# Mutating a nanobody against an NlpC/P60 domain protein

Target, an NlpC/P60 domain-containing protein from Actinomycetota: MQQPEVVPPGQRAAHIALRAVGVPYRWGGESPESGFDCSGLVRWAYGRIGIDLPHSSYALYGEGRRVAESRLESGDVLFFEGLGHVGLYLGRGRMVHAPQSGRSVEVVHLGIGSLGYGGQLIGARRFAPT

Starting nanobody: QVQLVESGGGLVQAGGTLKLSCAASGSISSSEENAWYRQAPGKQRELVASILSGGDLFYADSVKGRFTISKDNAENTLYLRMNSLKPEDTAVYYCKAERLVRPIFLDYWGQGTQVTVSS

The two are predicted to dock like this:
């Protein structure tokens, strides 16, 4: 008989966001049916675990617990582009995000340079235990 | 607690159809997610299809249009109907049920059922 695996709420939020890979970007969107913008994806994923977050990357930055880059864990919300862009950390230097009009929810590698998401990390926030 | 037992796997020719079943010992209507995963030799386990509470359905791109996930709450059974099977669908298929036991989530996994698609 196999014992169940424990999934912390923050990790669950990241897993939920991964389900949405391939959903088109839509400005103002916050559901799989309507599409997502960057903060809409974050809001939707956390809403599935019972945490109501604002649909605004700027408002998100003012909430939650601050997390140092060296202590990022799955589910942490990452901020870029002058606070105009967010994604959900997946661990191992990866994130899921809704990038921009004409593209879809995707997974990218974080890093300096061009092959992954090259934006400079401004900060991170934790909204649920990881 | 929840126990999950998959069945319906087997050997099938390319282009064929299989229907996998996952019998649960507890109610699946209270699950936050019911899902099928698969793992091919030498590869990581990957999501195939899922149903979230509230009814949202998600499929891996590689199976969209060919596979259908469904559940029967009265029978406590999750299904995966697999049409137009390809050799790359060969894998062990696992059923998952996720339950909220505040404040954490518990993922229950079945033992897996082998699907082999010959060319």
């Amino acid at each position: 008989m196999q014992q169940p695996e424990v999934v912390p709420p923050g990790q669950r939020a990241a897993h939920i966001a991964l389900r949405a890979v391939g959903v088109p970007y839509r400005w103002g969107g916050e559901s799989p049916e309507s599409g997502f913008d960057c903060s809409g994806l974050v809001r939707w994923a956390y809403g599935r675990i019972g945490i109501d977050l604002p649909h605004s990357s700027y408002a998100l930055y003012g909430e939650g617990r601050r997390v140092a880059e060296s202590r990022l864990e799955s589910g942490d919300v990452l901020f870029f582009e002058g606070l105009g862009h967010v994604g959900l950390y997946l661990g191992r230097g990866r994130m899921v995000h809704a990038p921009q009009s004409g593209r879809s929810v995707e997974v990218v590698h974080l890093g300096i340079g061009s092959l992954g998401y090259g934006g400079q990390l401004i900060g991170a926030r934790r909204f649920a235990p990881t | 607690q929840v126990q999950l037992v998959e069945s319906g796997g087997g050997l099938v020719q390319a282009g064929g159809t299989l229907k996998l079943s996952c019998a649960a010992s507890g109610s699946i209507s209270s699950s936050e997610e019911n899902a099928w995963y698969r793992q091919a030799p030498g590869k990581q386990r990957e999501l195939v299809a899922s149903i979230l509470s509230g009814g949202d359905l998600f499929y891996a791109d590689s199976v969209k249009g060919r596979f259908t996930i469904s559940k029967d709450n009265a029978e406590n059974t999750l299904y995966l109907r697999m049409n137009s099977l390809k050799p790359e669908d060969t894998a062990v298929y696992y059923c998952k049920a996720e339950r909220l036991v505040r404040p954490i989530f518990l993922d229950y996994w079945g033992q897996g059922t082998q699907v082999t698609v010959s060319s």

The site comprised the target's N-terminal stretch (P4, E5, V6, V7), an arginine-rich helical surface (P9, R12, I16, R19, W44, R48, I49) and a loop carrying P32 and E33. The nanobody's CDR3 ran along the N-terminal stretch, while CDR1 and CDR2 faced the arginines. Residues are numbered sequentially along each chain, not by an antibody scheme.

Every structure and outcome here was computed, and none was measured at the bench. Each variant was compared with the parent sequence, meaning the best design up to that point.

## 1. D107S

D107S, in CDR3, was predicted to bind more tightly than the starting design. The aspartate had made a backbone hydrogen bond with target E5 and packed on target V7, but its negative charge sat close to that of E5. Serine kept the backbone bond without the charge. Relief of this repulsion probably outweighed the lost packing, both at V7 and between binder W109 and target E5. The variant became the parent sequence.

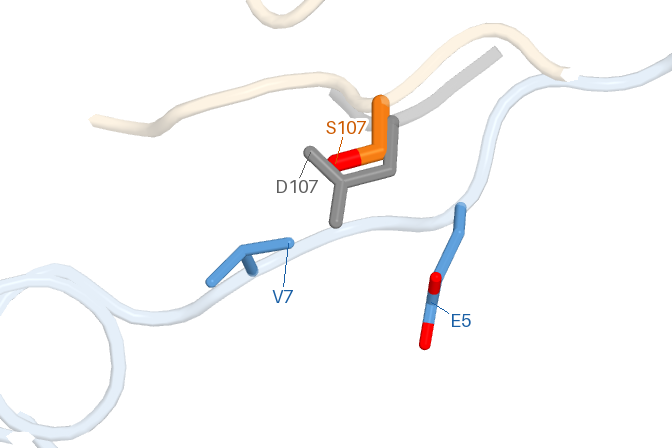
D107S beside target E5 and V7, with the old side chain in gray, the new one in orange and target residues in blue. The close-ups each come from a single predicted structure, whose polar contacts are dashed; the text follows the consensus of the predictions, so the two can differ.

## 2. L52F

L52F, in CDR2, was predicted to destabilize the complex severely. Leucine had packed on target W44 and R48, whereas phenylalanine left W44 and lay against I16, R19 and R48. The neighboring binder residue S53 lost its hydrogen bonds to R48, which suggested that the larger ring disturbed the loop's fit in this sequence. The mutation was set aside.

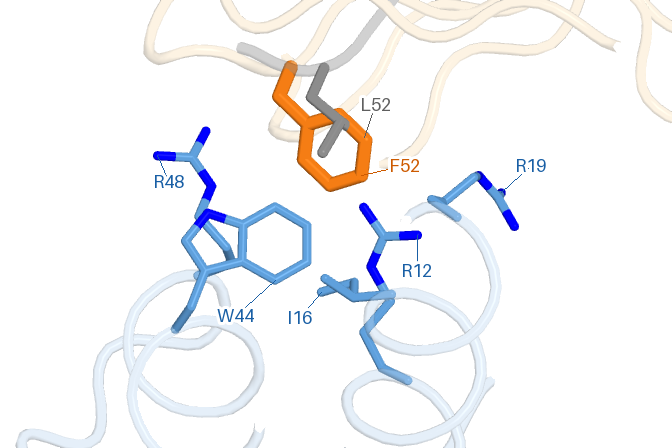
L52F with target R12, I16, R19, W44 and R48.

## 3. L52H

L52H was far inferior by the score. The complex could not be modelled with confidence, so there were no new contacts to examine. A polar imidazole may have been a poor substitute for leucine against target W44 and the aliphatic part of R48. Leucine stayed.

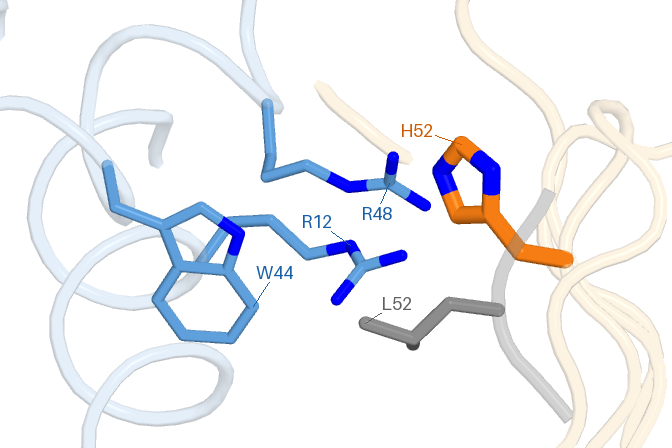
L52H near target R12, W44 and R48.

## 4. F58L

With F58L, in CDR2, predicted binding was much weaker. The phenylalanine had covered target R19, A20, P32 and W44, and leucine reached all of these except A20. Binder D56 gained a hydrogen bond to target W44, while binder E33 stopped packing on target R12. These modest changes did not fully explain so large a drop, though a flat ring may suit this patch better than a branched chain. F58 was retained.

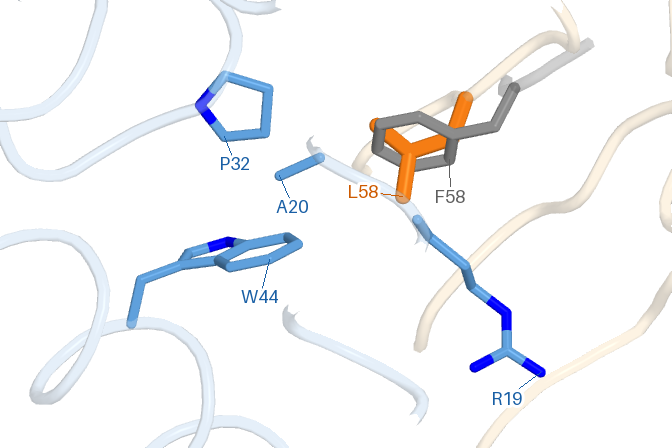
F58L against target R19, A20, P32 and W44.

## 5. E98R

E98R, in CDR3, was predicted to destabilize the complex greatly, and it yielded no reliable binding geometry. The glutamate had packed on target R12 and formed a salt bridge with it. Reversing the charge would set arginine against arginine, a likely source of repulsion. The parent sequence was unchanged.

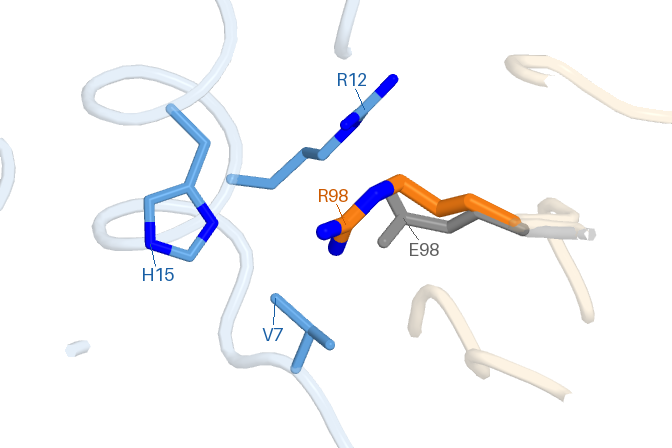
E98R laid onto the earlier design's pose, near target V7, R12 and H15.

## 6. D56L+F105H+Y108L

The combination D56L+F105H+Y108L scored far below the parent sequence, and the nanobody's placement became uncertain. Before mutation, D56 in CDR2 had sat near the like-charged target E33. In CDR3, Y108 had packed on target P4, and F105 had made a backbone hydrogen bond with target V7 while packing among V7, P9, R12 and I49. Histidine in that largely nonpolar pocket was a plausible cause, but the effects could not be separated. None of these mutations was kept.

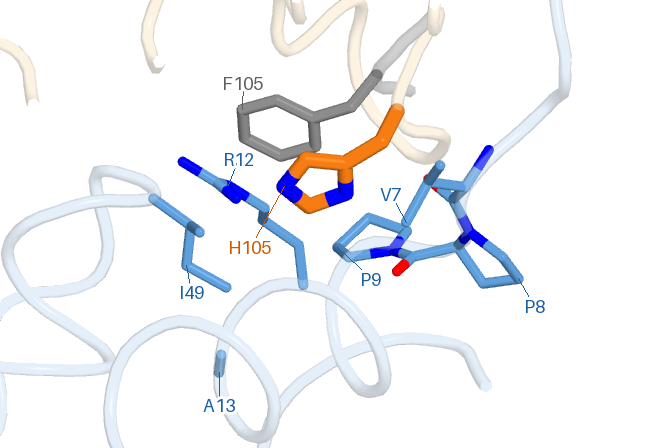
F105H laid onto the earlier design's pose, among target V7, P9, R12 and I49.

## 7. I104V

I104V, in CDR3, was predicted to stabilize the complex. Both isoleucine and valine packed on target V6, so the contacts did not explain the gain. Valine is also hydrophobic and β-branched, and being a carbon shorter it may simply have fitted more comfortably. This variant became the parent sequence, now carrying I104V+D107S.

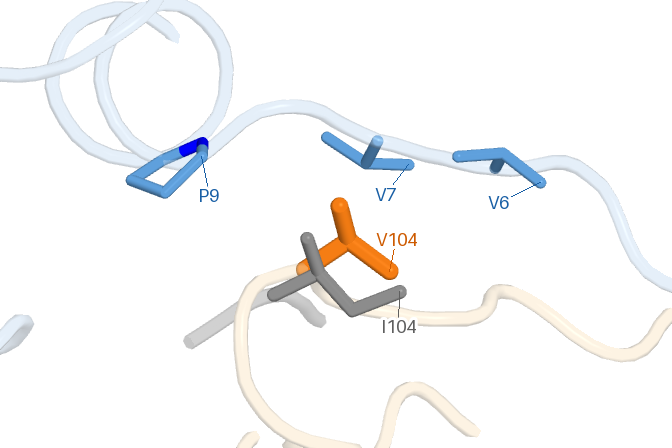
I104V beside target V6, V7 and P9.

## 8. E32N+L52F+E98T

Tighter binding was predicted for E32N+L52F+E98T. In CDR1, E32 had only grazed target R12 and R48, whereas asparagine hydrogen-bonded to R12 and to the backbone of R48. Binder F52 packed on target I16 and R48, giving up leucine's contact with W44. Binder T98 still packed on target R12 but could not form the glutamate's salt bridge.

Nearby, binder D56 gained a salt bridge with target R48. The nanobody also lost the packing of its E33 on target R12, the hydrogen bond from its Y37 to target R19, and the backbone hydrogen bond between its S53 and target R48.

L52F alone had been strongly unfavorable, so its effect appeared to depend on the surrounding sequence. The asparagine's new bonds may have compensated for the losses, but no mutation could be credited individually. All three entered the parent sequence.

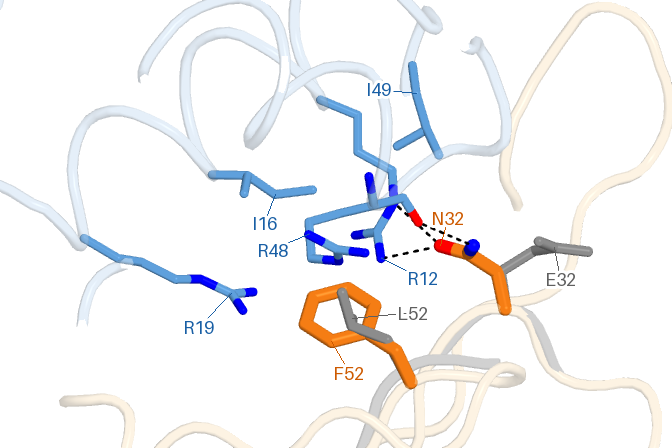
L52F and E32N with target R12, I16, R19, R48 and I49, the old binder laid onto the new pose.

## 9. F105L

F105L was predicted to bind much more weakly. In the parent sequence, the ring packed on target P9, R12 and I49. Leucine preserved the backbone bond with target V7 and packed on V7, R12 and I49, but missed P9. Binder N32 lost its hydrogen bonds to target R12 and R48, and binder F58 left target P32. A new hydrogen bond from binder S50 to target R19 did not make up for this. The smaller side chain seemed to unsettle the interface beyond its own pocket, and it was dropped.

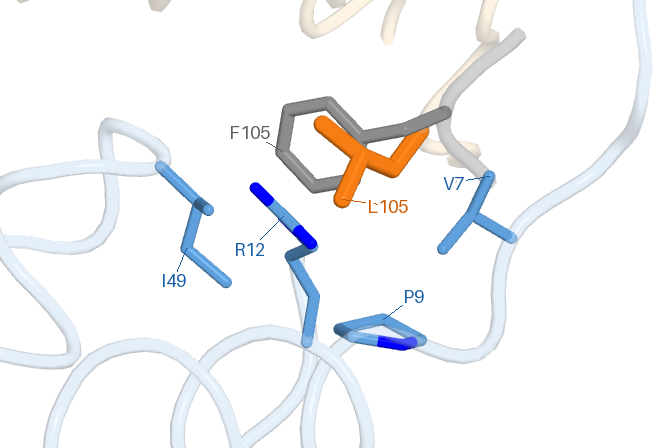
F105L among target V7, P9, R12 and I49.

## 10. F105W

By the score, F105W was greatly inferior. Tryptophan retained the backbone bond and the packing on target P9, R12 and I49, and it added packing on V7. The only contact lost was between binder F58 and target P32, which hardly accounted for the outcome. The indole may have been too bulky for the pocket. Phenylalanine remained.

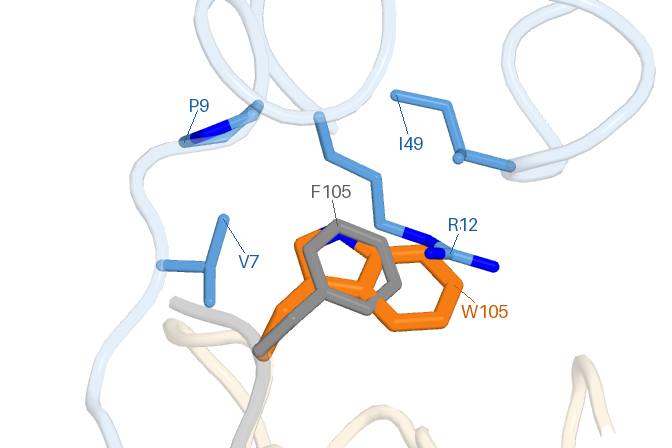
F105W among target V7, P9, R12 and I49.

## 11. S107N

S107N left predicted binding essentially unchanged. Asparagine kept serine's backbone bond with target E5, added another hydrogen bond to it and packed against it. Meanwhile binder K96 came near the like-charged target R12, and binder F58 lost contact with target P32. The gains and losses may have cancelled, and either neutral polar residue seemed acceptable here. Serine stayed in the parent sequence.

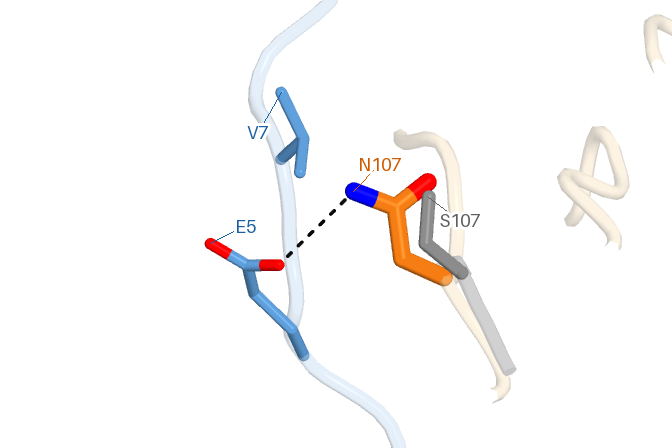
S107N beside target E5 and V7.

## 12. S53K

S53K, in CDR2, was about level with the parent sequence by the score. By this stage serine made no persistent contact with the target, and lysine made none either. The added charge was presumably too far from the target's arginines to matter. The mutation was not carried forward.

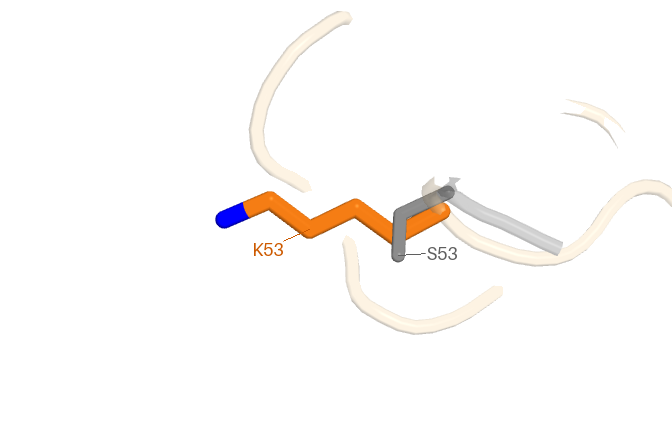
S53K, with no target residue close enough to be drawn.

## 13. F105T

F105T brought a large predicted loss of stability, with no dependable model of the complex. Threonine is short and partly polar, and it probably could not fill the space that the ring had occupied between target P9, R12 and I49. The parent sequence stood.

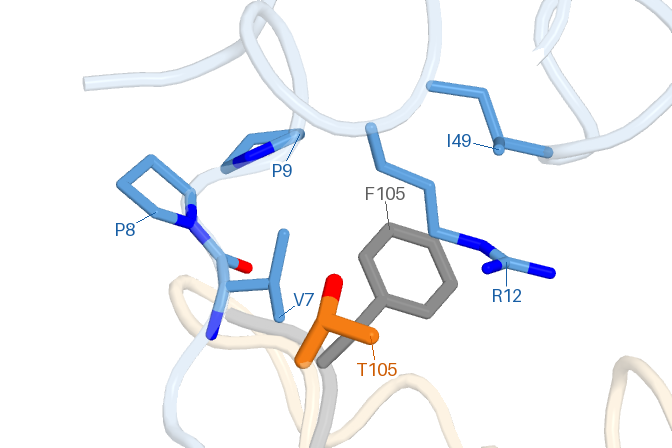
F105T laid onto the earlier design's pose, near target V7, P9, R12 and I49.

## 14. F105I

Much weaker binding was predicted for F105I. Isoleucine held the backbone bond with target V7 and packed on V7, P9 and I49, but not on R12. The nanobody shifted, breaking the hydrogen bonds of its N32 to target R12 and R48 and the salt bridge of its D56 with R48. Together with the leucine and tryptophan variants, this suggested that the pocket needed a particular size and shape as well as hydrophobicity. The variant was discarded.

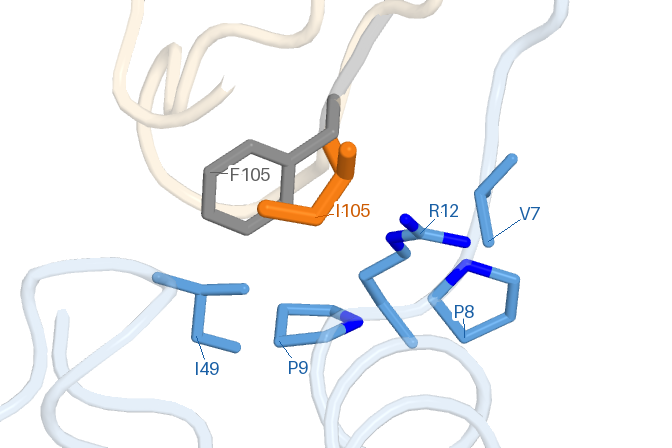
F105I among target V7, P9, R12 and I49.

## 15. F58V+L106Y+S107E

F58V+L106Y+S107E was predicted to destabilize the complex substantially. Binder V58 packed on target R19 and W44, where phenylalanine had packed on R19 and P32. In CDR3, Y106 touched target P4 and V6 just as leucine had. Binder E107 kept the backbone bond and packed on target V7, but put a negative charge back beside target E5.

Binder Y37 and D56 gained hydrogen bonds to target R19 and W44, respectively, while binder K96 approached target R12. The missing ring and the restored repulsion were both plausible causes given earlier variants, though neither was isolated here. Nothing was carried forward.

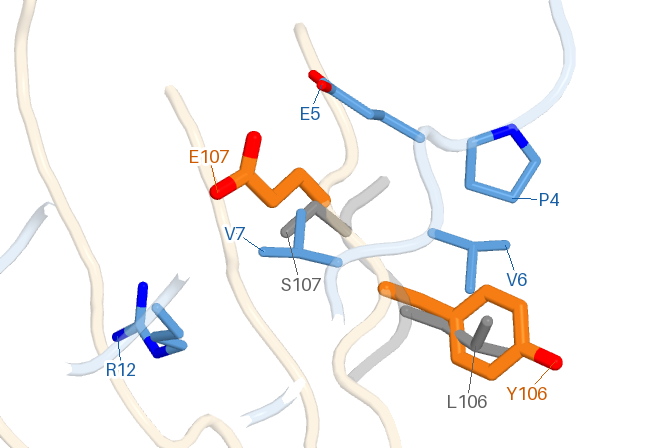
S107E and L106Y alongside target P4, E5, V6, V7 and R12.

## 16. E33S+L57N+F105V

E33S+L57N+F105V was far inferior by the score and did not settle into a trustworthy pose. In CDR1, binder E33 had formed salt bridges with target R12 and R19, which serine cannot make. In CDR2, L57 had merely brushed the target's own E33. Valine at 105 removed the ring from the pocket at target P9, R12 and I49. Losing either the salt bridges or the ring might have been enough, and the parent sequence was kept.

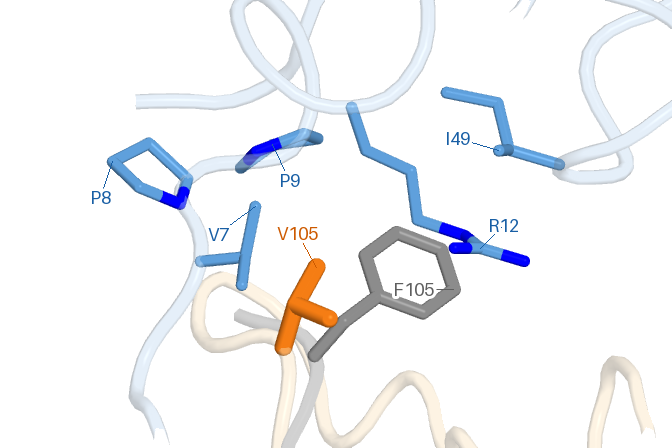
F105V laid onto the earlier design's pose, near target V7, P9, R12 and I49.

## 17. F58A+P103G+V104E

F58A+P103G+V104E was predicted to bind far more weakly, and its position on the target was unresolved. Alanine removed the ring that had packed on target R19 and P32. In CDR3, glycine replaced a proline that had touched target T130, possibly loosening the loop, and glutamate put a charge where valine had met the nonpolar target V6. Any of these could have contributed, and none was adopted.

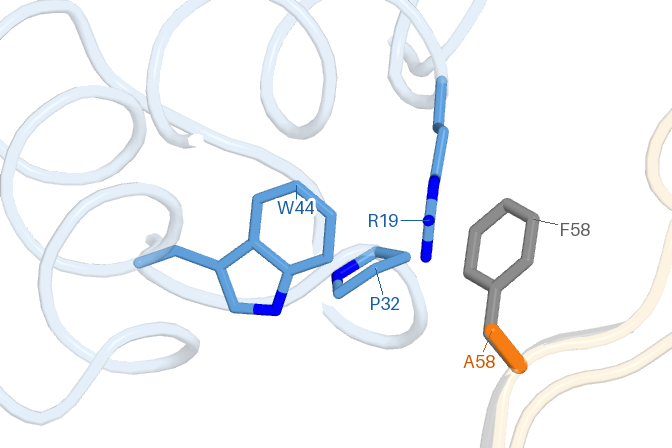
F58A laid onto the earlier design's pose, near target R19, P32 and W44.

## The final design and the target's preferences

The best design was variant 8, which differed from the start by E32N+L52F+E98T+I104V+D107S. It was predicted to bind far more tightly than the starting nanobody, with a confidently modelled interface.

Final sequence: QVQLVESGGGLVQAGGTLKLSCAASGSISSSNENAWYRQAPGKQRELVASIFSGGDLFYADSVKGRFTISKDNAENTLYLRMNSLKPEDTAVYYCKATRLVRPVFLSYWGQGTQVTVSS

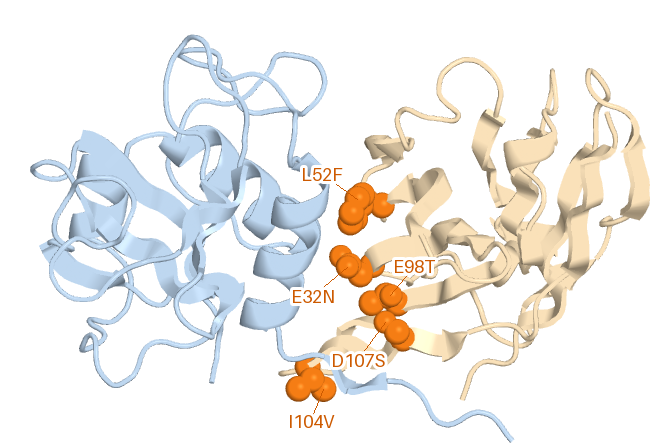
The final complex, with the target in pale blue, the binder in pale orange and the side chains that differ from the start as orange spheres.

The predictions favored a CDR3 lying along the target's N-terminal strand, with backbone hydrogen bonds from binder positions 105 and 107 to target V7 and E5. Position 105 wanted phenylalanine against target P9, R12 and I49, as smaller, polar and larger replacements all fared much worse. Position 104 preferred valine to isoleucine against target V6, and position 107 favored a neutral polar residue beside target E5. Binder L106 and Y108 covered target P4, although neither was tested alone.

On the helical surface, the favored design met the target's arginines with acidic and neutral polar groups: binder E33 at R12 and R19, D56 at R48, and N32 at R12 and the R48 backbone. Position 58 favored an aromatic ring over target R19 and P32. Position 52 took a hydrophobic side chain against target R48, with phenylalanine succeeding only in the company of N32 and T98.

The predictions argued against an acid at 107, a positive charge at 98, histidine at 52, a smaller side chain at 58 and any of the tested replacements for F105.